# A nanobody for a nuclear transport factor 2 family protein

The target is a nuclear transport factor 2 family protein from Pseudomonadota.

Target sequence: MSVEQNTAAEVKRTIERLIQAATTFDLDALEQIYHDDLKVFMIDNQGQTLVADKTVINAMFQSKRDNKEPALNTWADIHNIDASQDKAHVLISRKAKFLALEQLYILSIDLIKTGENWQVLREVISPRPHLEQAA

Starting nanobody, numbered sequentially along the chain: QVQLQESGGGLVQAGGSLRLSCAASGSIGSIIYTGWYRQAPGKQRELLASIISTGKTNYADSVKDRFTISRDNAKNTVYLQINSLKPEDTAVYYCNSIVVDSDLFLESYWGQGTQVTVSS

Predicted structure:
């Protein structure tokens, strides 16, 4: 297995840990996986952008845990992993509820490796068109 | 849905103080963040101070010794105390609240703004 294949496997495991932590509101795990300089760009169907930092994202997960929300949908479809020794990009689809309806989202995730650990530095999240319309 | 209304702006001499208010109504229980921003003509909107649902605050370096953000939960109002005002603080001041409204998305609501004008 090449260095690039081993690095991509590490990044994939980090994404799997992120999904498990986020869907169960595991704040301790999220603190380790999210880089302190995290930026999450949420882009709606109108092109309007909300930018959330780590503090706001942590408050979101804290609110979900305090409200005793059920675990989120863990479905994921990884479209691409592009990894070097210390930087990576992941393109992934997720399912999540919006106004009680299940929606598809595409996420562009940038990661950086500091020491032995991969951390999420940036996410761009946007609604994804249904496959029926794309086909 | 959340509605935000700013107040407390006006004309003030340099060195003076104002207390800006951001009153929230509607689905206020889902608000996890409120931030105060300002925008001068021809400039980008800048974050000045924020407070999250836990009560933790954050300040831009340019204002942290002069501005104080606080929250009165009984009135559902977030305040920005702005002291030692300078002509360069002249701007429209906006509040913004972020609401948890879906599993992966946050929504943002803005007030209409309140003008602060600082004369020399």
């Amino acid at each position: 297995m090449s260095v690039e294949q081993n690095t991509a496997a590490e990044v994939k495991r980090t994404i799997e840990r992120l999904i498990q932590a986020a869907t169960t509101f595991d704040l301790d795990a999220l603190e380790q996986i999210y880089h302190d300089d995290l930026k999450v760009f949420m882009i709606d169907n109108q092109g309007q952008t909300l930018v959330a930092d780590k503090t706001v994202i942590n408050a979101m997960f804290q609110s979900k845990r305090d409200n005793k929300e059920p675990a989120l949908n863990t479905w994921a479809d990884i479209h691409n992993i592009d990894a070097s020794q210390d930087k990576a990009h992941v393109l992934i689809s997720r399912k999540a509820k919006f106004l009680a309806l299940e929606q598809l989202y595409i996420l562009s995730i940038d990661l950086i490796k500091t020491g032995e650990n991969w951390q999420v530095l940036r996410e761009v999240i946007s609604p994804r068109p249904h496959l029926e319309q794309a086909a | 849905q959340v509605q935000l209304q700013e107040s407390g702006g006006g004309l003030v001499q340099a060195g003076g103080s104002l207390r800006l208010s951001c009153a929230a109504s509607g689905s206020i229980g889902s608000i996890i963040y409120t931030g105060w921003y300002r925008q001068a003509p021809g400039k980008q909107r800048e974050l000045l101070a924020s407070i999250i649902s836990t009560g933790k605050t954050n300040y831009a370096d340019s204002v942290k010794d002069r501005f104080t953000i606080s929250r009165d939960n009984a009135k559902n109002t977030v305040y920005l105390q702005i002291n030692s005002l300078k002509p360069e603080d002249t701007a429209v001041y906006y509040c913004n609240s972020i609401v948890v409204d879906s599993d992966l998305f946050l929504e943002s609501y803005w007030g209409q703004g309140t003008q602060v004008t600082v004369s020399s």

All structures and binding outcomes here are computed predictions, not experimental measurements.

## CDR3 and CDR1

The first variant changes D to A at position 101, in the binder's CDR3, where the aspartate has no stable contact with the target. It is predicted to bind more avidly than the starting nanobody and becomes the template, the design on which further mutations are made.

The alanine finds no partner either, but its neighbours shift: binder D103 gains a salt bridge to target K64, while binder V100, S102 and D103 lose other contacts. Removing the charge may help the loop settle, though the contacts give no clear explanation.

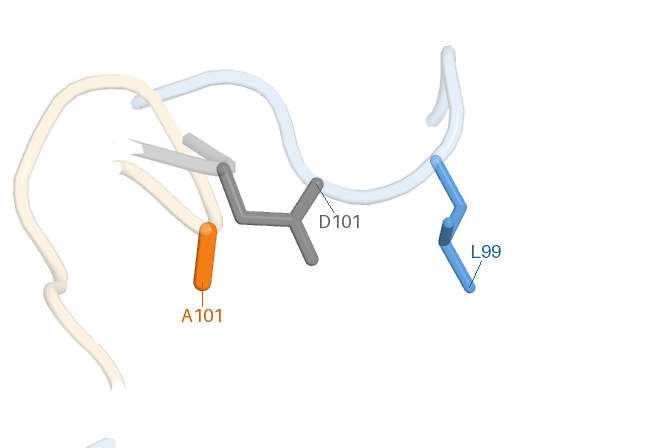
D to A at position 101, with the old side chain gray, the new one orange and target L99 blue. Only one of the repeated predictions is pictured each time, with dashes for its possible hydrogen bonds; only those that persist from model to model count as bonds in the text.

In CDR1, binder I32 rests against target A59 and M60. Consider I to P at position 32, which tends to worsen predicted binding and is dropped. Proline keeps those contacts, and binder S30 gains a hydrogen bond to target S63, so the cost may lie in proline's constraint on the backbone.

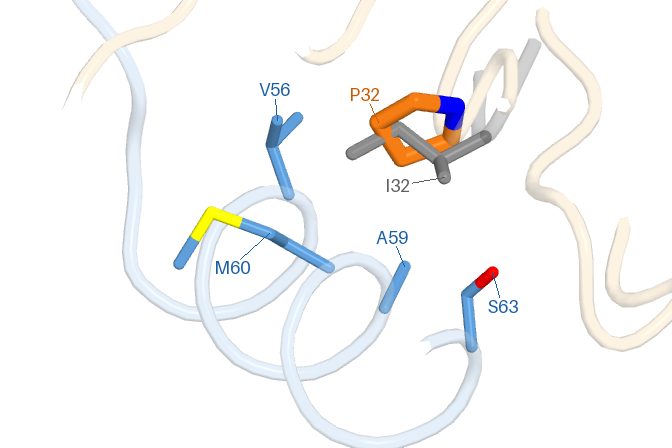
I to P at position 32, with target V56, A59, M60 and S63.

Back in CDR3, S to G at position 102 removes a side chain that touches target F98 and hydrogen-bonds to target Y105. The modelled grip tightens, and glycine joins the template. The backbones of binder G102 and D103 now hydrogen-bond to target K64, replacing the salt bridge. Glycine's flexibility probably lets the loop turn its backbone toward the lysine.

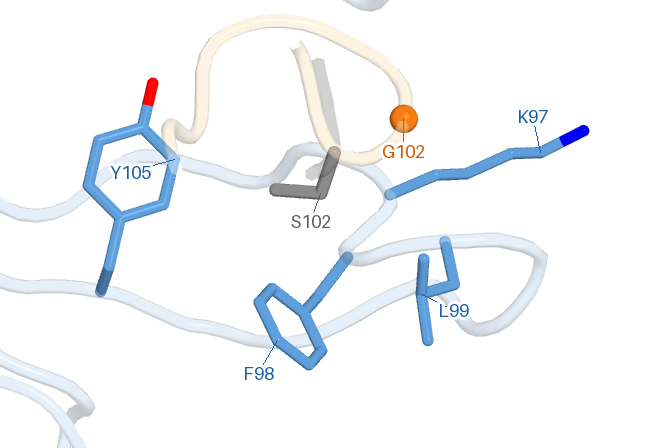
S to G at position 102, with target K97, F98, L99 and Y105.

The next variant pairs A to Y at position 101 with F to I at position 105. In the current template, A101 shares a backbone hydrogen bond with target L99, and binder F105 lies against target A96, K97, F98 and Y105. If we introduce both, we see looser predicted binding, so the template stands.

The tyrosine touches target F98 and L99 without that backbone bond, and the isoleucine reaches only target F98 and Y105. Either loss could be responsible.

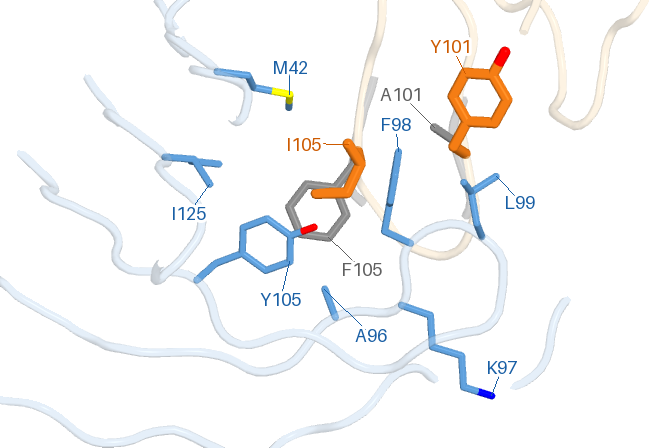
A to Y at position 101 and F to I at position 105, with target residues including A96, K97, F98, L99 and Y105.

## The end of CDR3, beside target L50

Binder E107 only grazes target L50 and F98, while binder S108 sits against that leucine. A variant with E to Q at position 107 and S to Q at position 108 is expected to bind more avidly than the template, and both mutations are kept.

Q107 settles against target F98, and Q108 stays on target L50. Shedding a charge beside hydrophobic residues may help, as may the longer side chain at 108, but their effects cannot be separated.

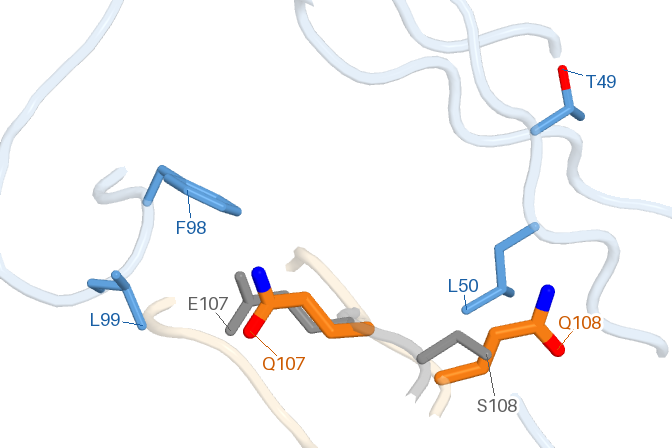
E to Q at position 107 and S to Q at position 108, with target T49, L50, F98 and L99.

Now take Q to Y at position 107, replacing the glutamine on target F98. This tends to leave computed binding alone, and glutamine stays. The tyrosine merely brushes target D44, L50 and F98, suggesting that close packing here matters little.

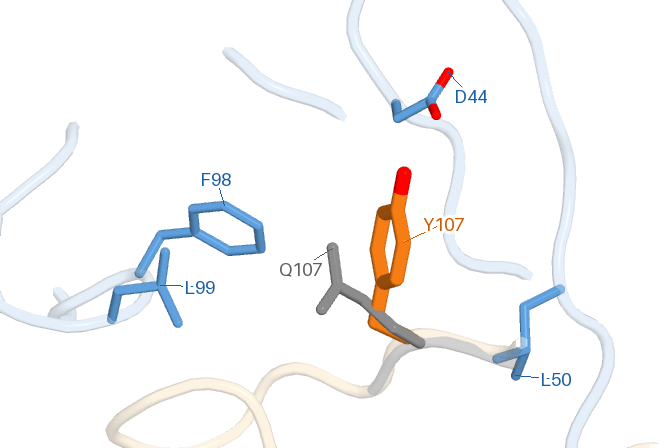
Q to Y at position 107, with target D44, L50, F98 and L99.

Binder L106 nestles among target M42, L50 and M60. With L to M at position 106, the predicted grip neither tightens nor loosens, so leucine remains. Methionine keeps these partners and adds target V56 and I57. Its extra reach may be offset by the cost of ordering a more flexible chain.

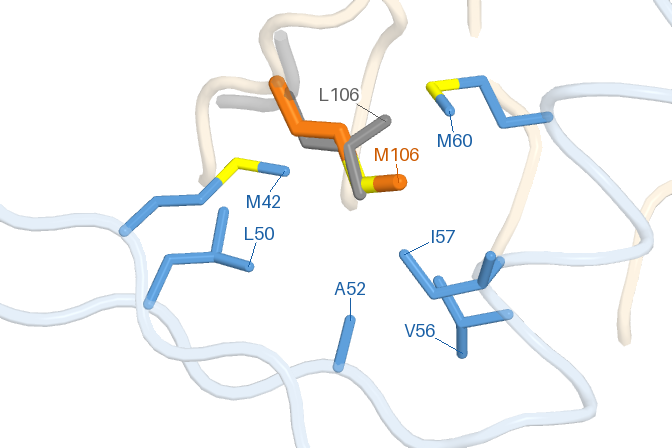
L to M at position 106, with target M42, L50, A52, V56, I57 and M60.

## The middle and end of CDR3

Binder D103 touches target L72, A96 and K97. Its backbone hydrogen-bonds to target K64, and both its backbone and side chain bond to the backbone of target K97. If we introduce D to Y at position 103, along with Q to V at position 108 beside target L50, we see far looser predicted binding. Neither is kept.

Valine still meets target L50, but tyrosine retains only target L72 and A96. The lost hydrogen bonds are the likeliest cause, although valine may contribute.

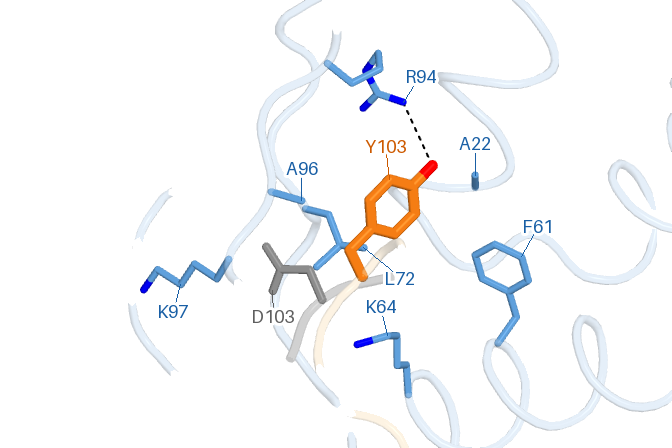
D to Y at position 103, with target residues including K64, L72, A96 and K97.

Changing only Q to F at position 108 puts an aromatic ring where glutamine meets target L50. This variant is predicted to bind less avidly than the template and is set aside. The ring touches target L50 and V51, but binder I52, L106 and Q107 lose contact with target T55, L50 and F98, respectively. Its bulk may nudge the nanobody out of place.

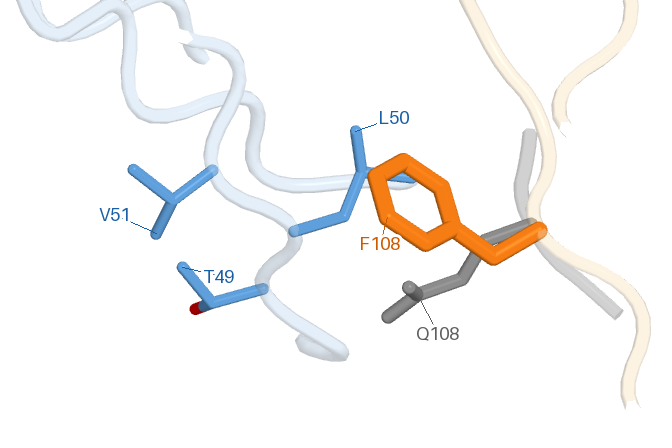
Q to F at position 108, with target T49, L50 and V51.

Consider D to P at position 103, replacing the aspartate bonded to target K64 and K97. This tends to worsen modelled binding, so aspartate stays. Proline contacts target L72, A96, F98 and Y105, but has neither a backbone NH nor a carboxylate. The position's hydrogen bonds vanish, as does the one from binder A101 to target L99, and added packing apparently cannot compensate.

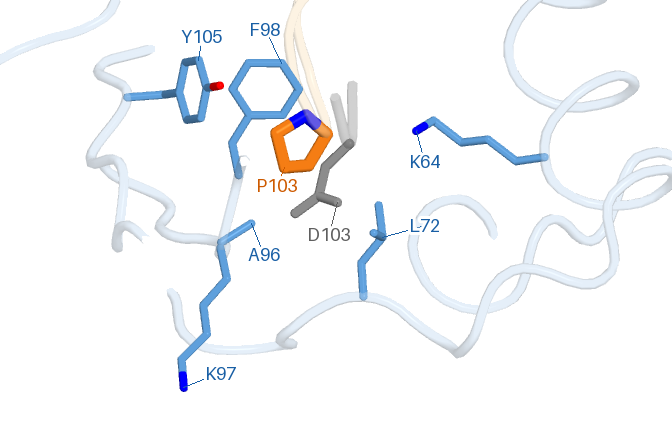
D to P at position 103, with target K64, L72, A96, K97, F98 and Y105.

## CDR2 and CDR3 along the target helix

Binder I52 touches target T55 and A59, and binder V100 touches target M60. With I to V at position 52 and V to I at position 100, the computed grip tightens, and both enter the template.

V52 keeps target T55, I100 keeps target M60, and binder T54 now reaches target A59 and Q62, though binder I98 leaves target V56. The smaller residue may let CDR2 approach the helix, or the larger may fit the methionine better.

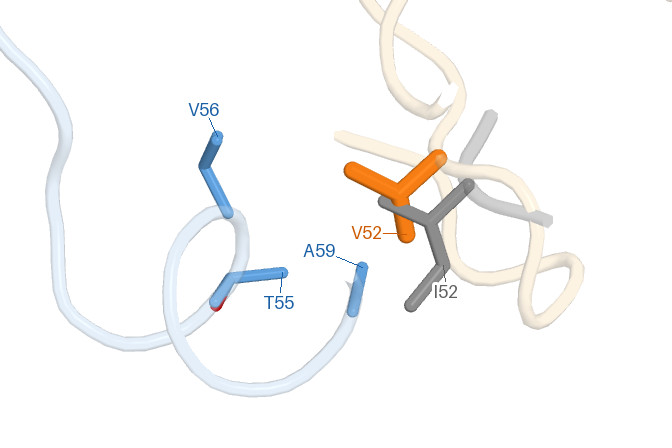
I to V at position 52, with target T55, V56 and A59.

## CDR3 against the target strands

Binder F105 lies against target A96, K97, F98 and Y105. If we introduce F to M at position 105, predicted binding holds steady, and the template keeps phenylalanine. Methionine retains target F98 and Y105 and trades the others for target M42 and I125, so a large hydrophobic side chain seems to serve even without a ring.

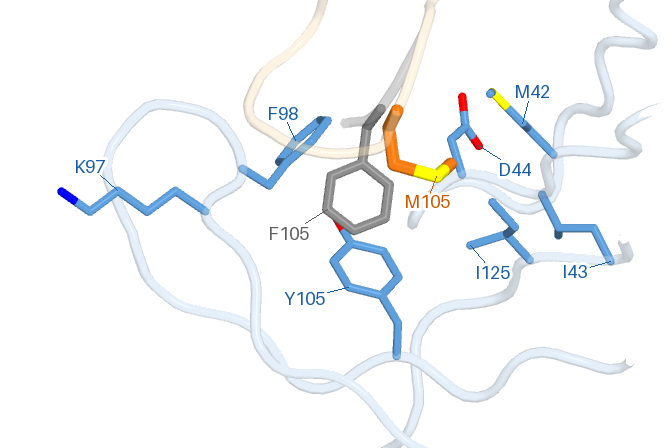
F to M at position 105, with target residues including M42, F98, Y105 and I125.

Another variant combines L to N at position 104, where leucine touches target F61, K64 and L72, with F to D at position 105, replacing the same ring. It is expected to bind less avidly than the template and is dropped.

The asparagine only skims target A96 and I125, while the aspartate touches target F98 and hydrogen-bonds to target Y105. Moving polar groups from water into this greasy patch probably costs more than that bond repays.

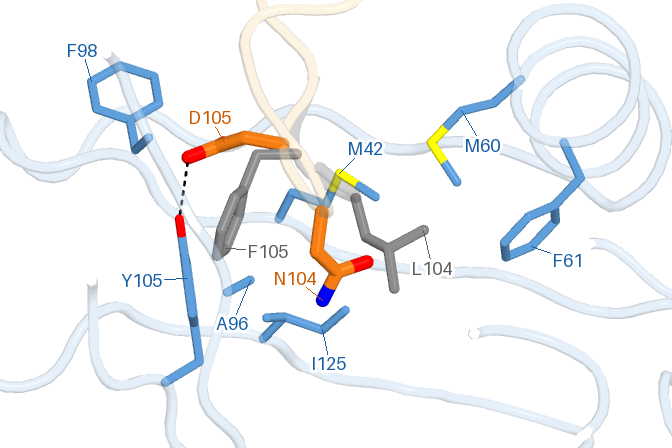
L to N at position 104 and F to D at position 105, with target residues including F61, A96, F98, Y105 and I125.

Binder G102 offers its backbone to target K64. Take the reversal, G to S at position 102, which tends to worsen predicted binding and is not adopted. Serine regains target F98 and Y105, but the loop's backbone bonds to target K64 and L99 disappear. Loop shape appears to matter more here than side-chain contact.

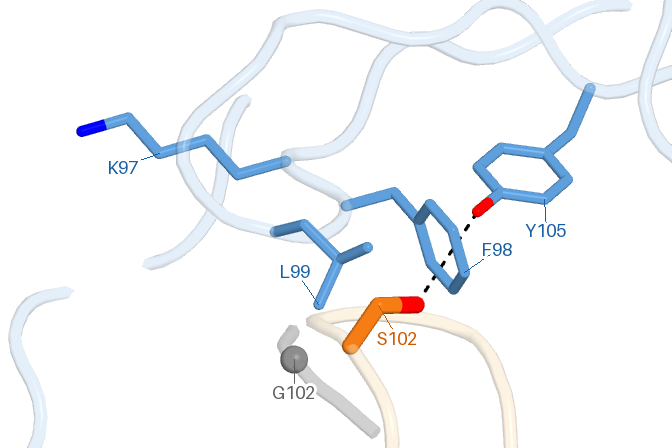
G to S at position 102, with target K97, F98, L99 and Y105.

## Across the three loops

Next, V to N at position 52 accompanies D to Y at position 103. The valine rests on target T55, and the aspartate bonds to target K64 and K97. The modelled grip loosens greatly, leaving the template unchanged.

Asparagine hardly reaches target A59, and tyrosine again forfeits the aspartate's hydrogen bonds. The repeat casts suspicion on tyrosine, though it is never tested alone.

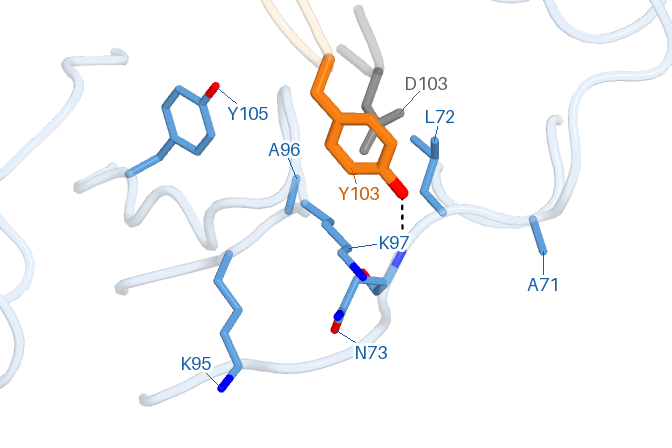
D to Y at position 103, with target residues including L72, A96 and K97.

Binder L104 contacts target F61, K64 and L72, and binder Q107 contacts target F98. If we introduce L to S at position 104 and Q to M at position 107, we see steady predicted binding, and the template stands.

Methionine keeps target F98, while serine makes only glancing contacts. Unless methionine masks a loss, the leucine is dispensable, which points to aspartate at 105 as the likelier problem in the earlier polar pair.

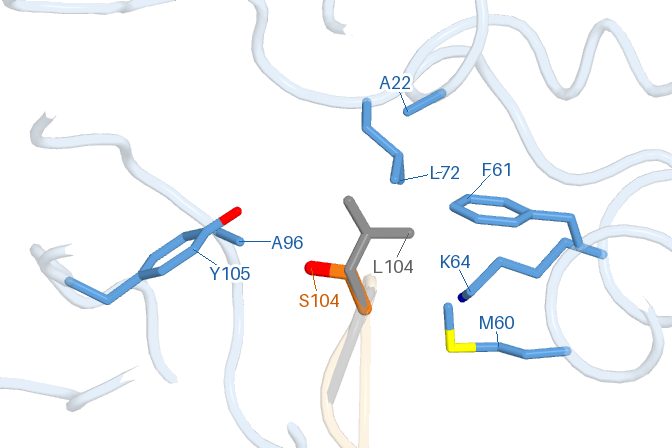
L to S at position 104, with target residues including F61, K64 and L72.

Binder Y33 leans on target V56, and binder S53 just brushes target A59. The variant with Y to L at position 33 and S to T at position 53 is predicted to bind less avidly and is discarded. Leucine scarcely meets target V56, threonine has no lasting partner, and binder V52 and T54 lose target T55 and A59. Either mutation could unsettle the fit along the helix.

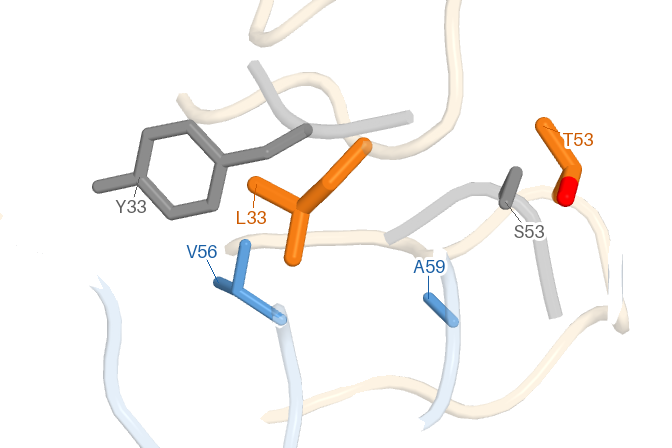
Y to L at position 33 and S to T at position 53, with target V56 and A59.

Consider D to E at position 103 with L to Y at position 106. The aspartate bonds to target K64 and K97, and the leucine sits among target M42, L50 and M60. The pair sharply worsens computed binding and is not kept.

Glutamate preserves the bonds to target K97 but loses target K64, and binder A101 parts from target F98 and L99. Tyrosine keeps the leucine's partners and adds target I57. Extra length at 103 or bulk at 106 may distort the loop.

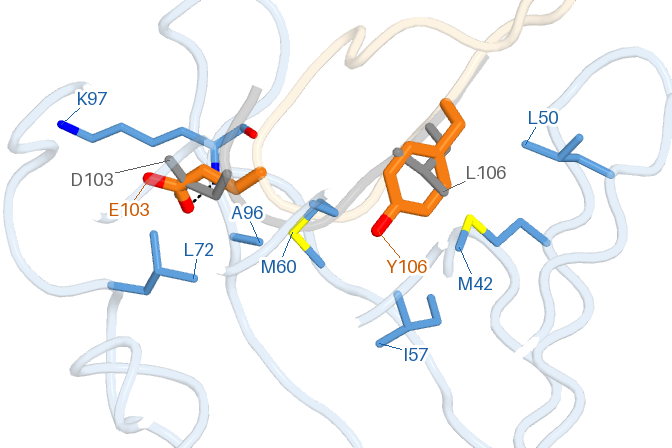
D to E at position 103 and L to Y at position 106, with target residues including M42, L50, M60 and K97.

## What this target wants

The best design is predicted to bind far better than the starting nanobody. Its new residues are V52, I100, A101, G102, Q107 and Q108.

Final sequence: QVQLQESGGGLVQAGGSLRLSCAASGSIGSIIYTGWYRQAPGKQRELLASIVSTGKTNYADSVKDRFTISRDNAKNTVYLQINSLKPEDTAVYYCNSIVIAGDLFLQQYWGQGTQVTVSS

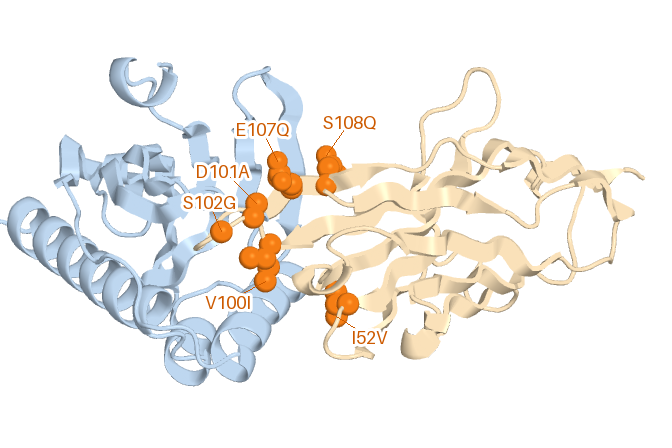
The final complex, with the target pale blue, the binder pale orange and side chains that differ from the start as orange spheres.

The predictions favor an interface carried by CDR3, with hydrogen bonds to target K64 and the backbone of target K97 and L99. In the binder, that means alanine at 101, glycine at 102 and aspartate at 103. Hydrophobic packing completes the fit: phenylalanine or methionine at 105 against target F98 and Y105, and leucine or methionine at 106 against target M42, L50 and M60.

Along the target helix, they favor keeping binder I32 and Y33 and pairing V52 with I100. Glutamines at binder positions 107 and 108 are favored together, although 107 accepts other neutral residues and 104 also appears tolerant.

They argue against replacing binder D103, and against proline at 32, serine at 102, phenylalanine at 108 and probably a negative charge at 101 or 105. Extra contacts bring no predicted benefit when they cost the loop its backbone hydrogen bonds.